The target is the water stress and hypersensitive response domain-containing protein from Woeseia.

Target sequence: MSLLFSACASQGPAIESPVVEISSIELLELNLRRQTFRLHFDVANPNPFPLPVKSVQYTVFLESRQFASGETGSRFTVPARGESTFDISVDLDLMSTAASFASLLRSGTSRPIPYQVNGSVAVGIPFTPPLRFTQDGTILVR

Starting minibinder: LLSLLILGLQIFFSILTNIVRQQAEREARRGRRRRRRRRRRRRLRRILEQIEETAPKAMEKMAEQL

Structure prediction before any mutation:
């Protein structure tokens, strides 16, 4: 079990962040106009109460430009101290960032390229703001 | 144009792989239970294998679009 989530969420002590792990990837559509994948996730709820999830949204940035985004299409509930699964359709923004990719191609360098994932989880618990998460890192382009 | 799209796909799969590996590193540092580590390690291996299978297929399919 991964993850980037530690024992305490920034939301306060009442709700511990769920533990999320990627389980599979599917190609949905791939042509010059549309590049869409589906990611399947396993999620574990460390809380002693059910965690009703209304939605999960995220955006991926590559060098501060939006590279990909996605959100869940339906609600789901993770049982108390239990596990569940969900999926997200991922849309890539390859055409909108083509100029940035052209610069990388021209340089031909293997320097690290920064990326950032920003997201939020809307929960069906009254008076609970969305649980936010961020993950960043670098990649090397071959 | 096709070269740029292929590069974008390579970037996408590289980010995905990095995220999966970062998740595994965090779990190793946290000292989680041994049984859960074995299950997680098997899952990690499977997803990395699936990414390695899916990436070249996606790139071949994109190249066929001309």
């Amino acid at each position: 079990m991964s993850l980037l989530f530690s024992a305490c969420a920034s939301q306060g002590p009442a709700i511990e962040s769920p533990v999320v792990e990627i389980s599979s990837i599917e190609l949905l559509e791939l042509n010059l106009r549309r590049q869409t994948f589906r990611l399947h996730f396993d999620v574990a709820n460390p809380n002693p109460f059910p965690l009703p999830v209304k939605s999960v949204q995220y955006t991926v940035f590559l060098e501060s430009r939006q590279f990909a985004s996605g959100e869940t299409g339906s609600r789901f509930t993770v049982p108390a101290r239990g596990e569940s699964t969900f999926d997200i359709s991922v849309d890539l923004d390859l055409m909108s960032t083509a100029a940035s990719f052209a610069s990388l191609l021209r340089s031909g360098t293997s320097r690290p390229i920064p990326y950032q994932v920003n997201g939020s989880v809307a929960v069906g618990i009254p008076f609970t703001p969305p649980l936010r998460f961020t993950q960043d890192g670098t990649i090397l382009v071959r | 144009l096709l070269s740029l799209l292929i590069l974008g796909l390579q970037i996408f799969f590289s980010i995905l792989t990095n995220i999966v590996r970062q998740q595994a590193e965090r779990e190793a540092r946290r000292g989680r239970r041994r049984r859960r580590r074995r299950r997680r390690r098997r899952r990690l291996r499977r997803i990395l294998e699936q990414i390695e299978e899916t990436a070249p297929k996606a790139m071949e399919k994109m190249a066929e679009q001309l």

Every structure and outcome here is a computational prediction, judged at the binding interface rather than measured.

Q: In the binder's first helix, N18 rests against the target's Y115 and hydrogen-bonds to the backbone of T138. Does changing N to D at position 18 do anything to binding?

A: Not really, the prediction is neutral. D18 stays against Y115 and hydrogen-bonds to it, but loses the bond to T138. Aspartate's side chain can accept hydrogen bonds but not donate them, and the exchange of partners seems to break even. The starting design remains the current lead.

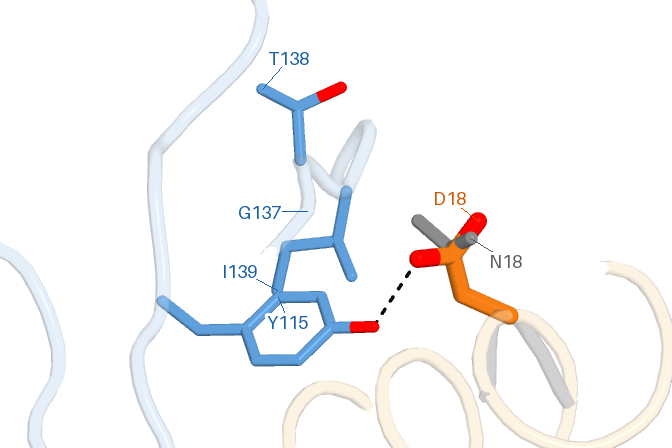
N to D at position 18 near Y115 and T138, with the old side chain gray, the new one orange and target residues blue. Here and below, any dashes link polar atoms that lie close in one sampled model; the discussion ignores those that don't recur across predictions.

Q: The binder's F13, in the first helix, and A58, in the second, both touch the target's F37. Should we worry about F to T at position 13 together with A to S at position 58?

A: Yes, predicted binding is far worse, and the mutant is dropped. It cannot be placed reliably on the target, so there are no new contacts to read. Removing a ring and adding hydroxyls beside F37 probably spoils a hydrophobic patch, though neither mutation can be blamed individually.

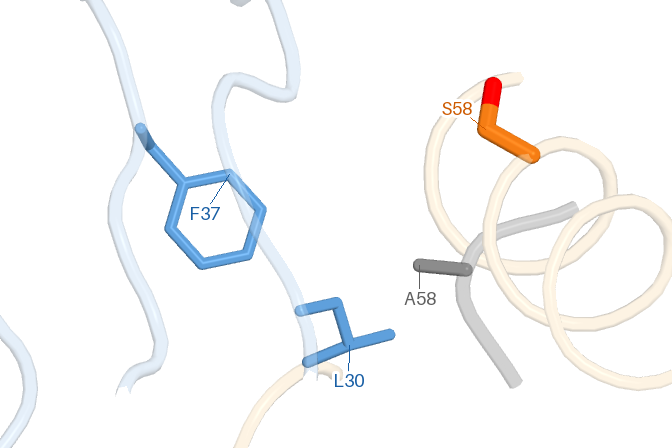
A to S at position 58, with the target's L30 and F37.

Q: I47, in the binder's second helix, lies against the target strand at I22, S23 and S24. Would you tell me whether I to A at position 47 binds more tightly or more loosely than the current lead?

A: More tightly, by prediction, and this mutant becomes the current lead. A47 touches only S23, but the binder's F13 now reaches the target's I25, and its R40 and R43 form salt bridges with E21 and E83, respectively. A smaller side chain may let the helix settle better against the strand.

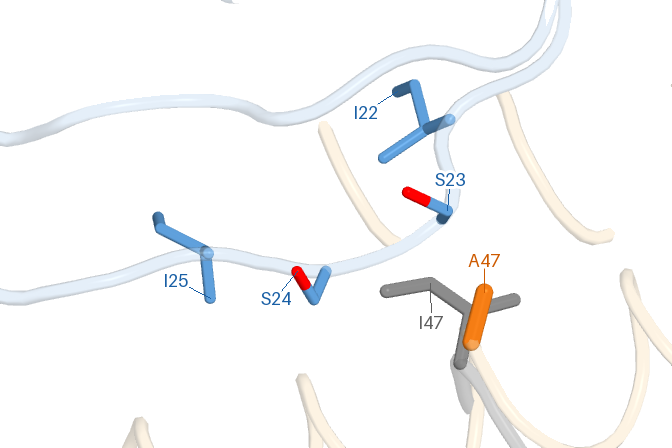
I to A at position 47, beside target residues I22 through I25.

Q: The binder's Q22 hydrogen-bonds to the target's Q135, while its Q50 lies against S24 and I25 and bonds to the I25 backbone. Tighter or looser after Q to K at position 22 and Q to E at position 50?

A: Looser, the model says, so both glutamines stay. K22 bonds to the backbone of D136 instead, and E50 keeps only its contact with S24. Neutral amides, which both donate and accept hydrogen bonds, may suit these sites better than charges, but either mutation could account for the loss.

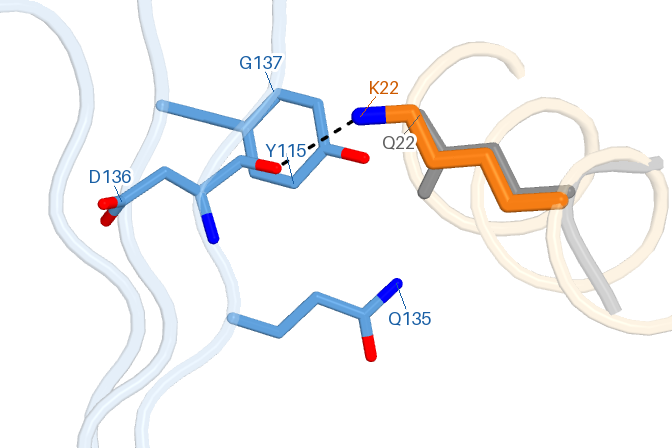
Q to K at position 22, near the target's Q135 and D136.

Q: In the first helix, L5 touches the target's L32, L94 and M95, and N18 now hydrogen-bonds to Y115 as well as the T138 backbone. What is the net effect of L to Y at position 5 plus N to I at position 18?

A: A large predicted loss, and neither is kept. The modelled complex is too uncertain to interpret. Isoleucine cannot make the side-chain hydrogen bonds that asparagine and aspartate offer, and tyrosine may crowd the leucine's site. Either or both could be responsible.

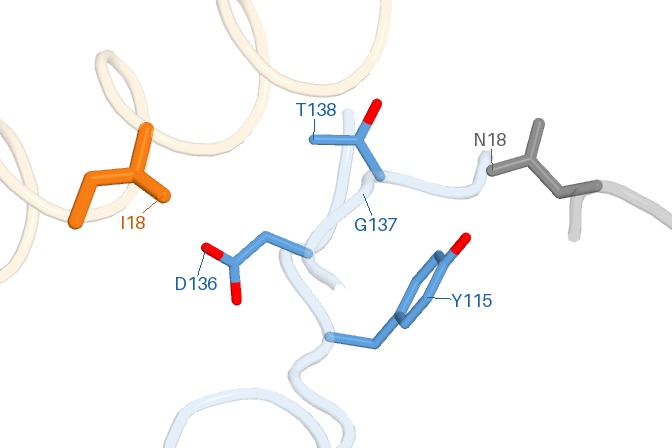
N to I at position 18, laid onto the earlier design's pose near the target's Y115 and T138.

Q: Along the same helix, L7 touches the target's L105, and I15 nestles among F67, Y115 and I139. Do L to W at position 7 and I to W at position 15 affect binding at all?

A: Yes, they are predicted to weaken it greatly, and we set them aside. No trustworthy binding arrangement emerges. Tryptophan is hydrophobic but very bulky, so a plausible reading is that at least one of these sites lacks room for it.

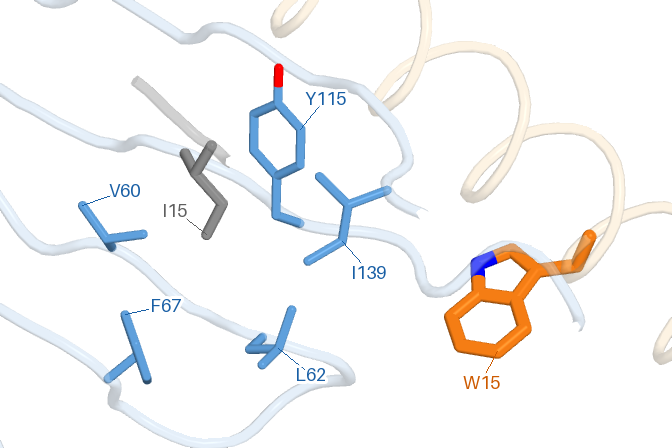
I to W at position 15, laid onto the earlier design's pose among the target's V60, L62, F67, Y115 and I139.

Q: The binder's L7 meets the target's L105, and its F12 sits among I25, F37, F67, V90 and L92. Might L to A at position 7 with F to M at position 12 wreck binding?

A: No, predicted binding is about the same, and the current lead stands. A7 still reaches L105, and M12 keeps the phenylalanine's partners except V90. Flexible, nonpolar methionine can apparently stand in for the ring, and position 7 seems to need little bulk, at least in this pairing.

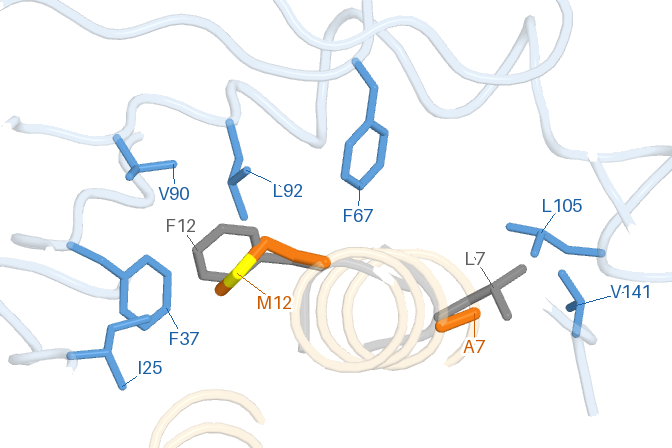
F to M at position 12 and L to A at position 7, with target residues including F37, F67, V90 and L105.

Q: Early in the first helix, L4 touches the target's helical A98 and A102, while Q10 has no lasting contact. Compared with the current lead, does L to E at position 4 plus Q to R at position 10 bind more tightly or more loosely?

A: More tightly in the prediction, so both mutations join the current lead. E4 keeps the alanine contacts and adds F101, presumably through the nonpolar stem of its side chain. R10 lies against the target's last residue, R142, and hydrogen-bonds to its backbone. Arginine's reach may help, but the credit belongs to the pair.

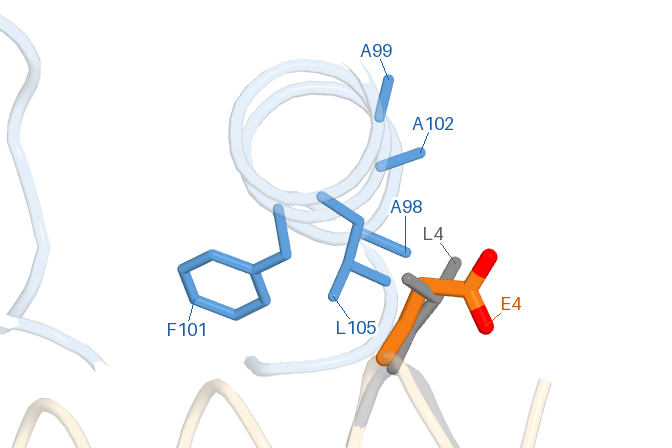
L to E at position 4, beside the target's A98, F101, A102 and L105.

Q: R40, in the binder's second helix, rests against the target's E21. Tighter or looser after R to L at position 40?

A: Neither, by prediction, and R40 stays. L40 makes no steady contact. The binder's R43 shifts to E21 and gives up its salt bridge with E83, while F12 and F13 lose the target's I25. The contacts do not explain why these losses cost so little.

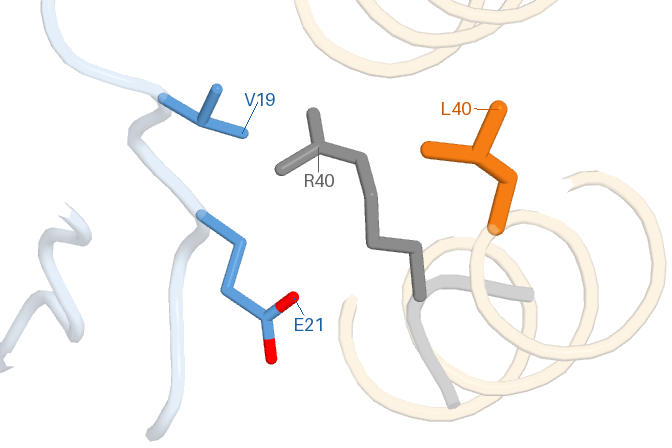
R to L at position 40, near the target's V19 and E21.

Q: The binder's V20, in the first helix, touches the target's I22. What is the net effect of V to L at position 20?

A: No net effect is predicted, so valine stays. L20 touches the same isoleucine and finds no further partner. Either modest hydrophobic side chain seems sufficient.

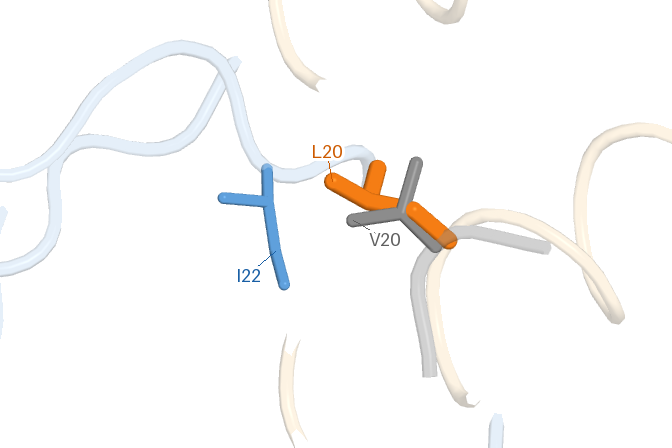
V to L at position 20, beside the target's I22.

Q: The binder's A47 touches the target's S23. Does A to S at position 47 do anything to binding?

A: Not really, it is modelled as neutral, and we keep alanine. S47 holds the contact and adds hydrogen bonds to the backbone of I22 and S23. Those may only repay the cost of taking a hydroxyl out of water. With isoleucine, alanine and serine compared, small size looks like what matters.

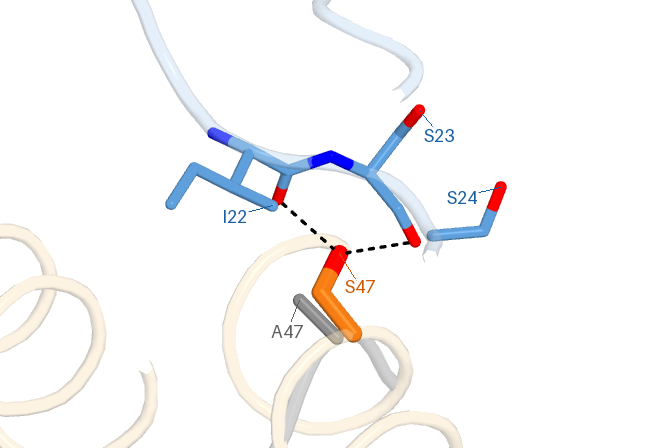
A to S at position 47, beside the target's I22, S23 and S24.

Q: I19, in the binder's first helix, touches the target's I22 and Q135. Should we be concerned about I to Q at position 19?

A: No, it is expected to enhance binding, and the mutant becomes the current lead. Q19 keeps both partners, reaches V117 and Y58, and hydrogen-bonds to Y58. The binder's I15 also gains V60, although F12 loses V90 and N18 no longer rests against Y115. Glutamine likely suits this mixed site because its stem can lie along nonpolar residues while its amide meets the tyrosine hydroxyl.

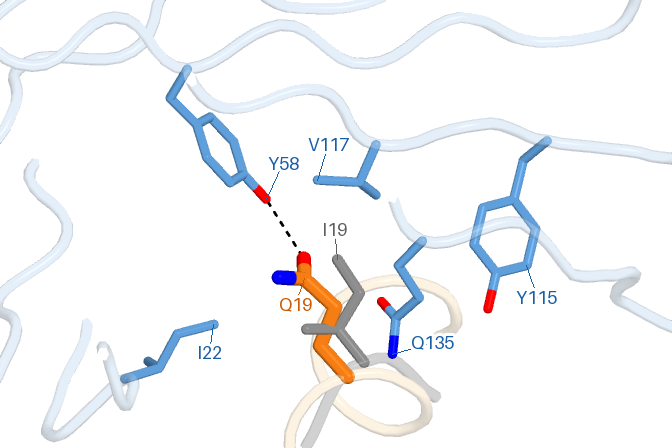
I to Q at position 19, among the target's I22, Y58, V117 and Q135.

Q: In the second helix, R43 forms a salt bridge with the target's E83. Could you say whether R to K at position 43 binds more tightly or more loosely than the current lead?

A: Neither; it is predicted to bind about as well, so R43 remains. K43 pairs with the target's E21 and D42 instead, while the binder's Q23 and L44 lose their contacts with the target's V20 and E21, respectively. With several acidic partners nearby, either positive side chain can apparently find one.

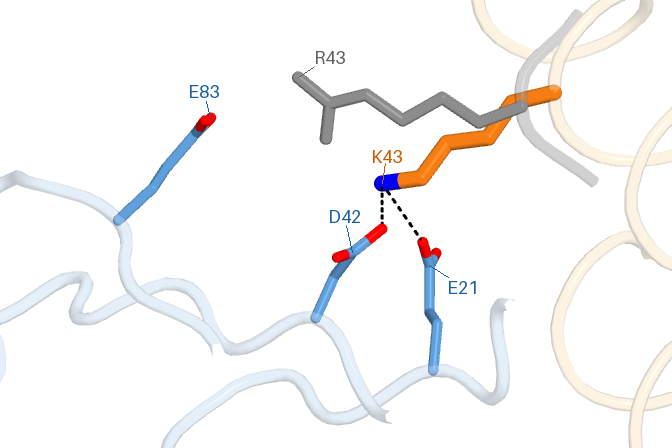
R to K at position 43, with the target's E21, D42 and E83.

Q: The binder's S3 only grazes the target's L105, while Q19 contacts I22, Y58, V117 and Q135 and hydrogen-bonds to Y58. Tighter or looser after S to L at position 3 and Q to G at position 19?

A: Looser, as computed, and the mutant is discarded. L3 still hardly meets L105, and G19 has no stable contact. Despite some gains elsewhere, the binder's I15 loses V60 and its Q22 loses Q135. Glycine, which has no side chain and destabilizes helices, is the likelier cause, though it is not tested alone.

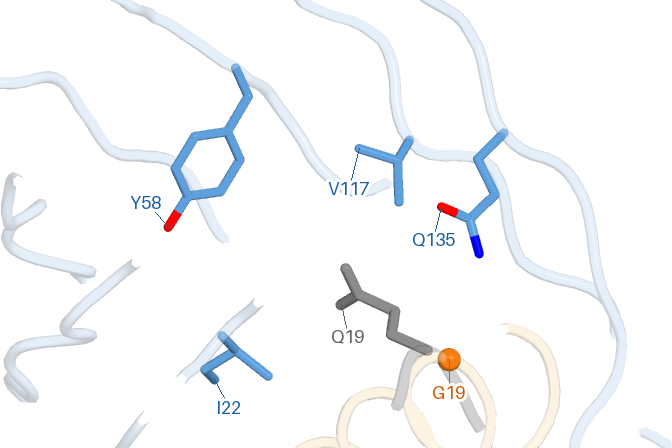
Q to G at position 19, with the target's I22, Y58, V117 and Q135.

Q: Late in the second helix, K61 lies across the target's L27 and L30. What is the net effect of K to R at position 61?

A: None to speak of in the prediction, and lysine stays. R61 touches the same leucines, while the binder's L44 slips off E21. Both side chains have long hydrocarbon stems, which probably matter more here than their charged tips.

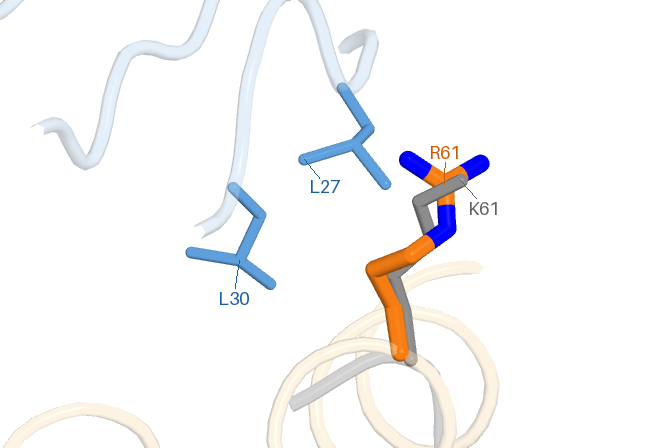
K to R at position 61, against the target's L27 and L30.

Q: L9, in the binder's first helix, sits among the target's L30, F37 and L94. Does L to F at position 9 change binding at all?

A: Yes, it is predicted to weaken it, so leucine stays. F9 keeps those partners and adds Q35 and L92, but the binder's F12 loses I25 and its L44 loses E21. The larger ring may nudge the binder out of place, so touching more residues need not mean fitting better.

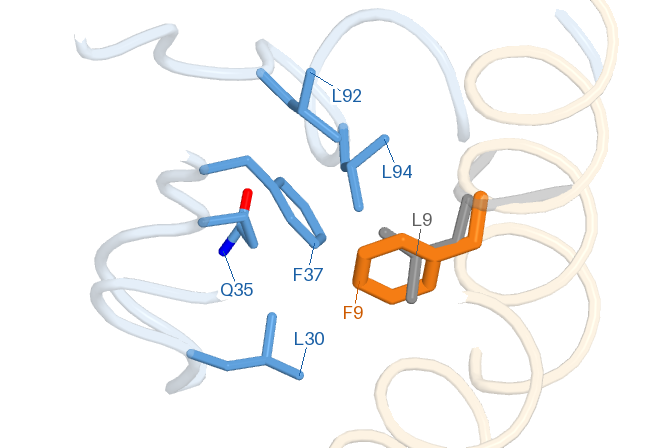
L to F at position 9, among the target's L30, Q35, F37, L92 and L94.

The best design overall carries I to A at position 47, L to E at position 4, Q to R at position 10 and I to Q at position 19. It is predicted to bind far better than the start, and its interface is modelled with confidence.

Final sequence: LLSELILGLRIFFSILTNQVRQQAEREARRGRRRRRRRRRRRRLRRALEQIEETAPKAMEKMAEQL

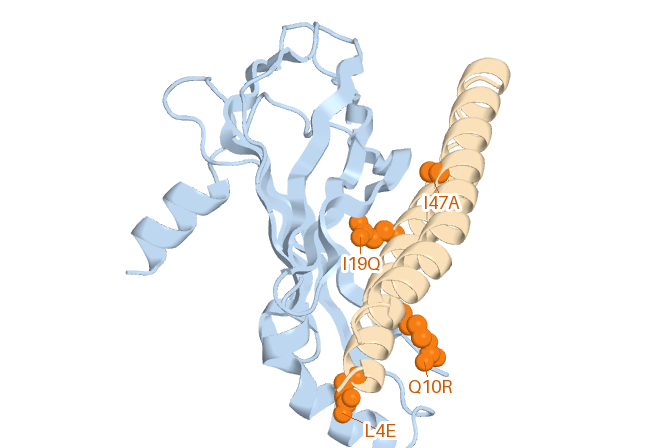
The final complex, with the target pale blue, the binder pale orange and the side chains that differ from the start as orange spheres.

What does this target want from a binder? The predictions favor a hydrophobic first helix, with L5, L9, I11, F12, F13 and I15 covering the target surface around F37, F67, L94 and I139. Leucine suits position 9, and methionine appears acceptable at 12. Around that core they favor hydrogen-bonding side chains: glutamine at 19 for the target's Y58, asparagine or aspartate at 18 for Y115, and probably glutamine at 22 and 50. E4 and R10 are favored as a pair. On the second helix, they favor a small residue at 47 and accept lysine or arginine at 43 and 61.

The predictions argue against phenylalanine at 9. From paired mutations only, they also caution against tryptophans at 7 and 15, tyrosine at 5 with isoleucine at 18, small polar residues at 13 and 58 beside the target's F37, charges at 22 and 50, and glycine at 19.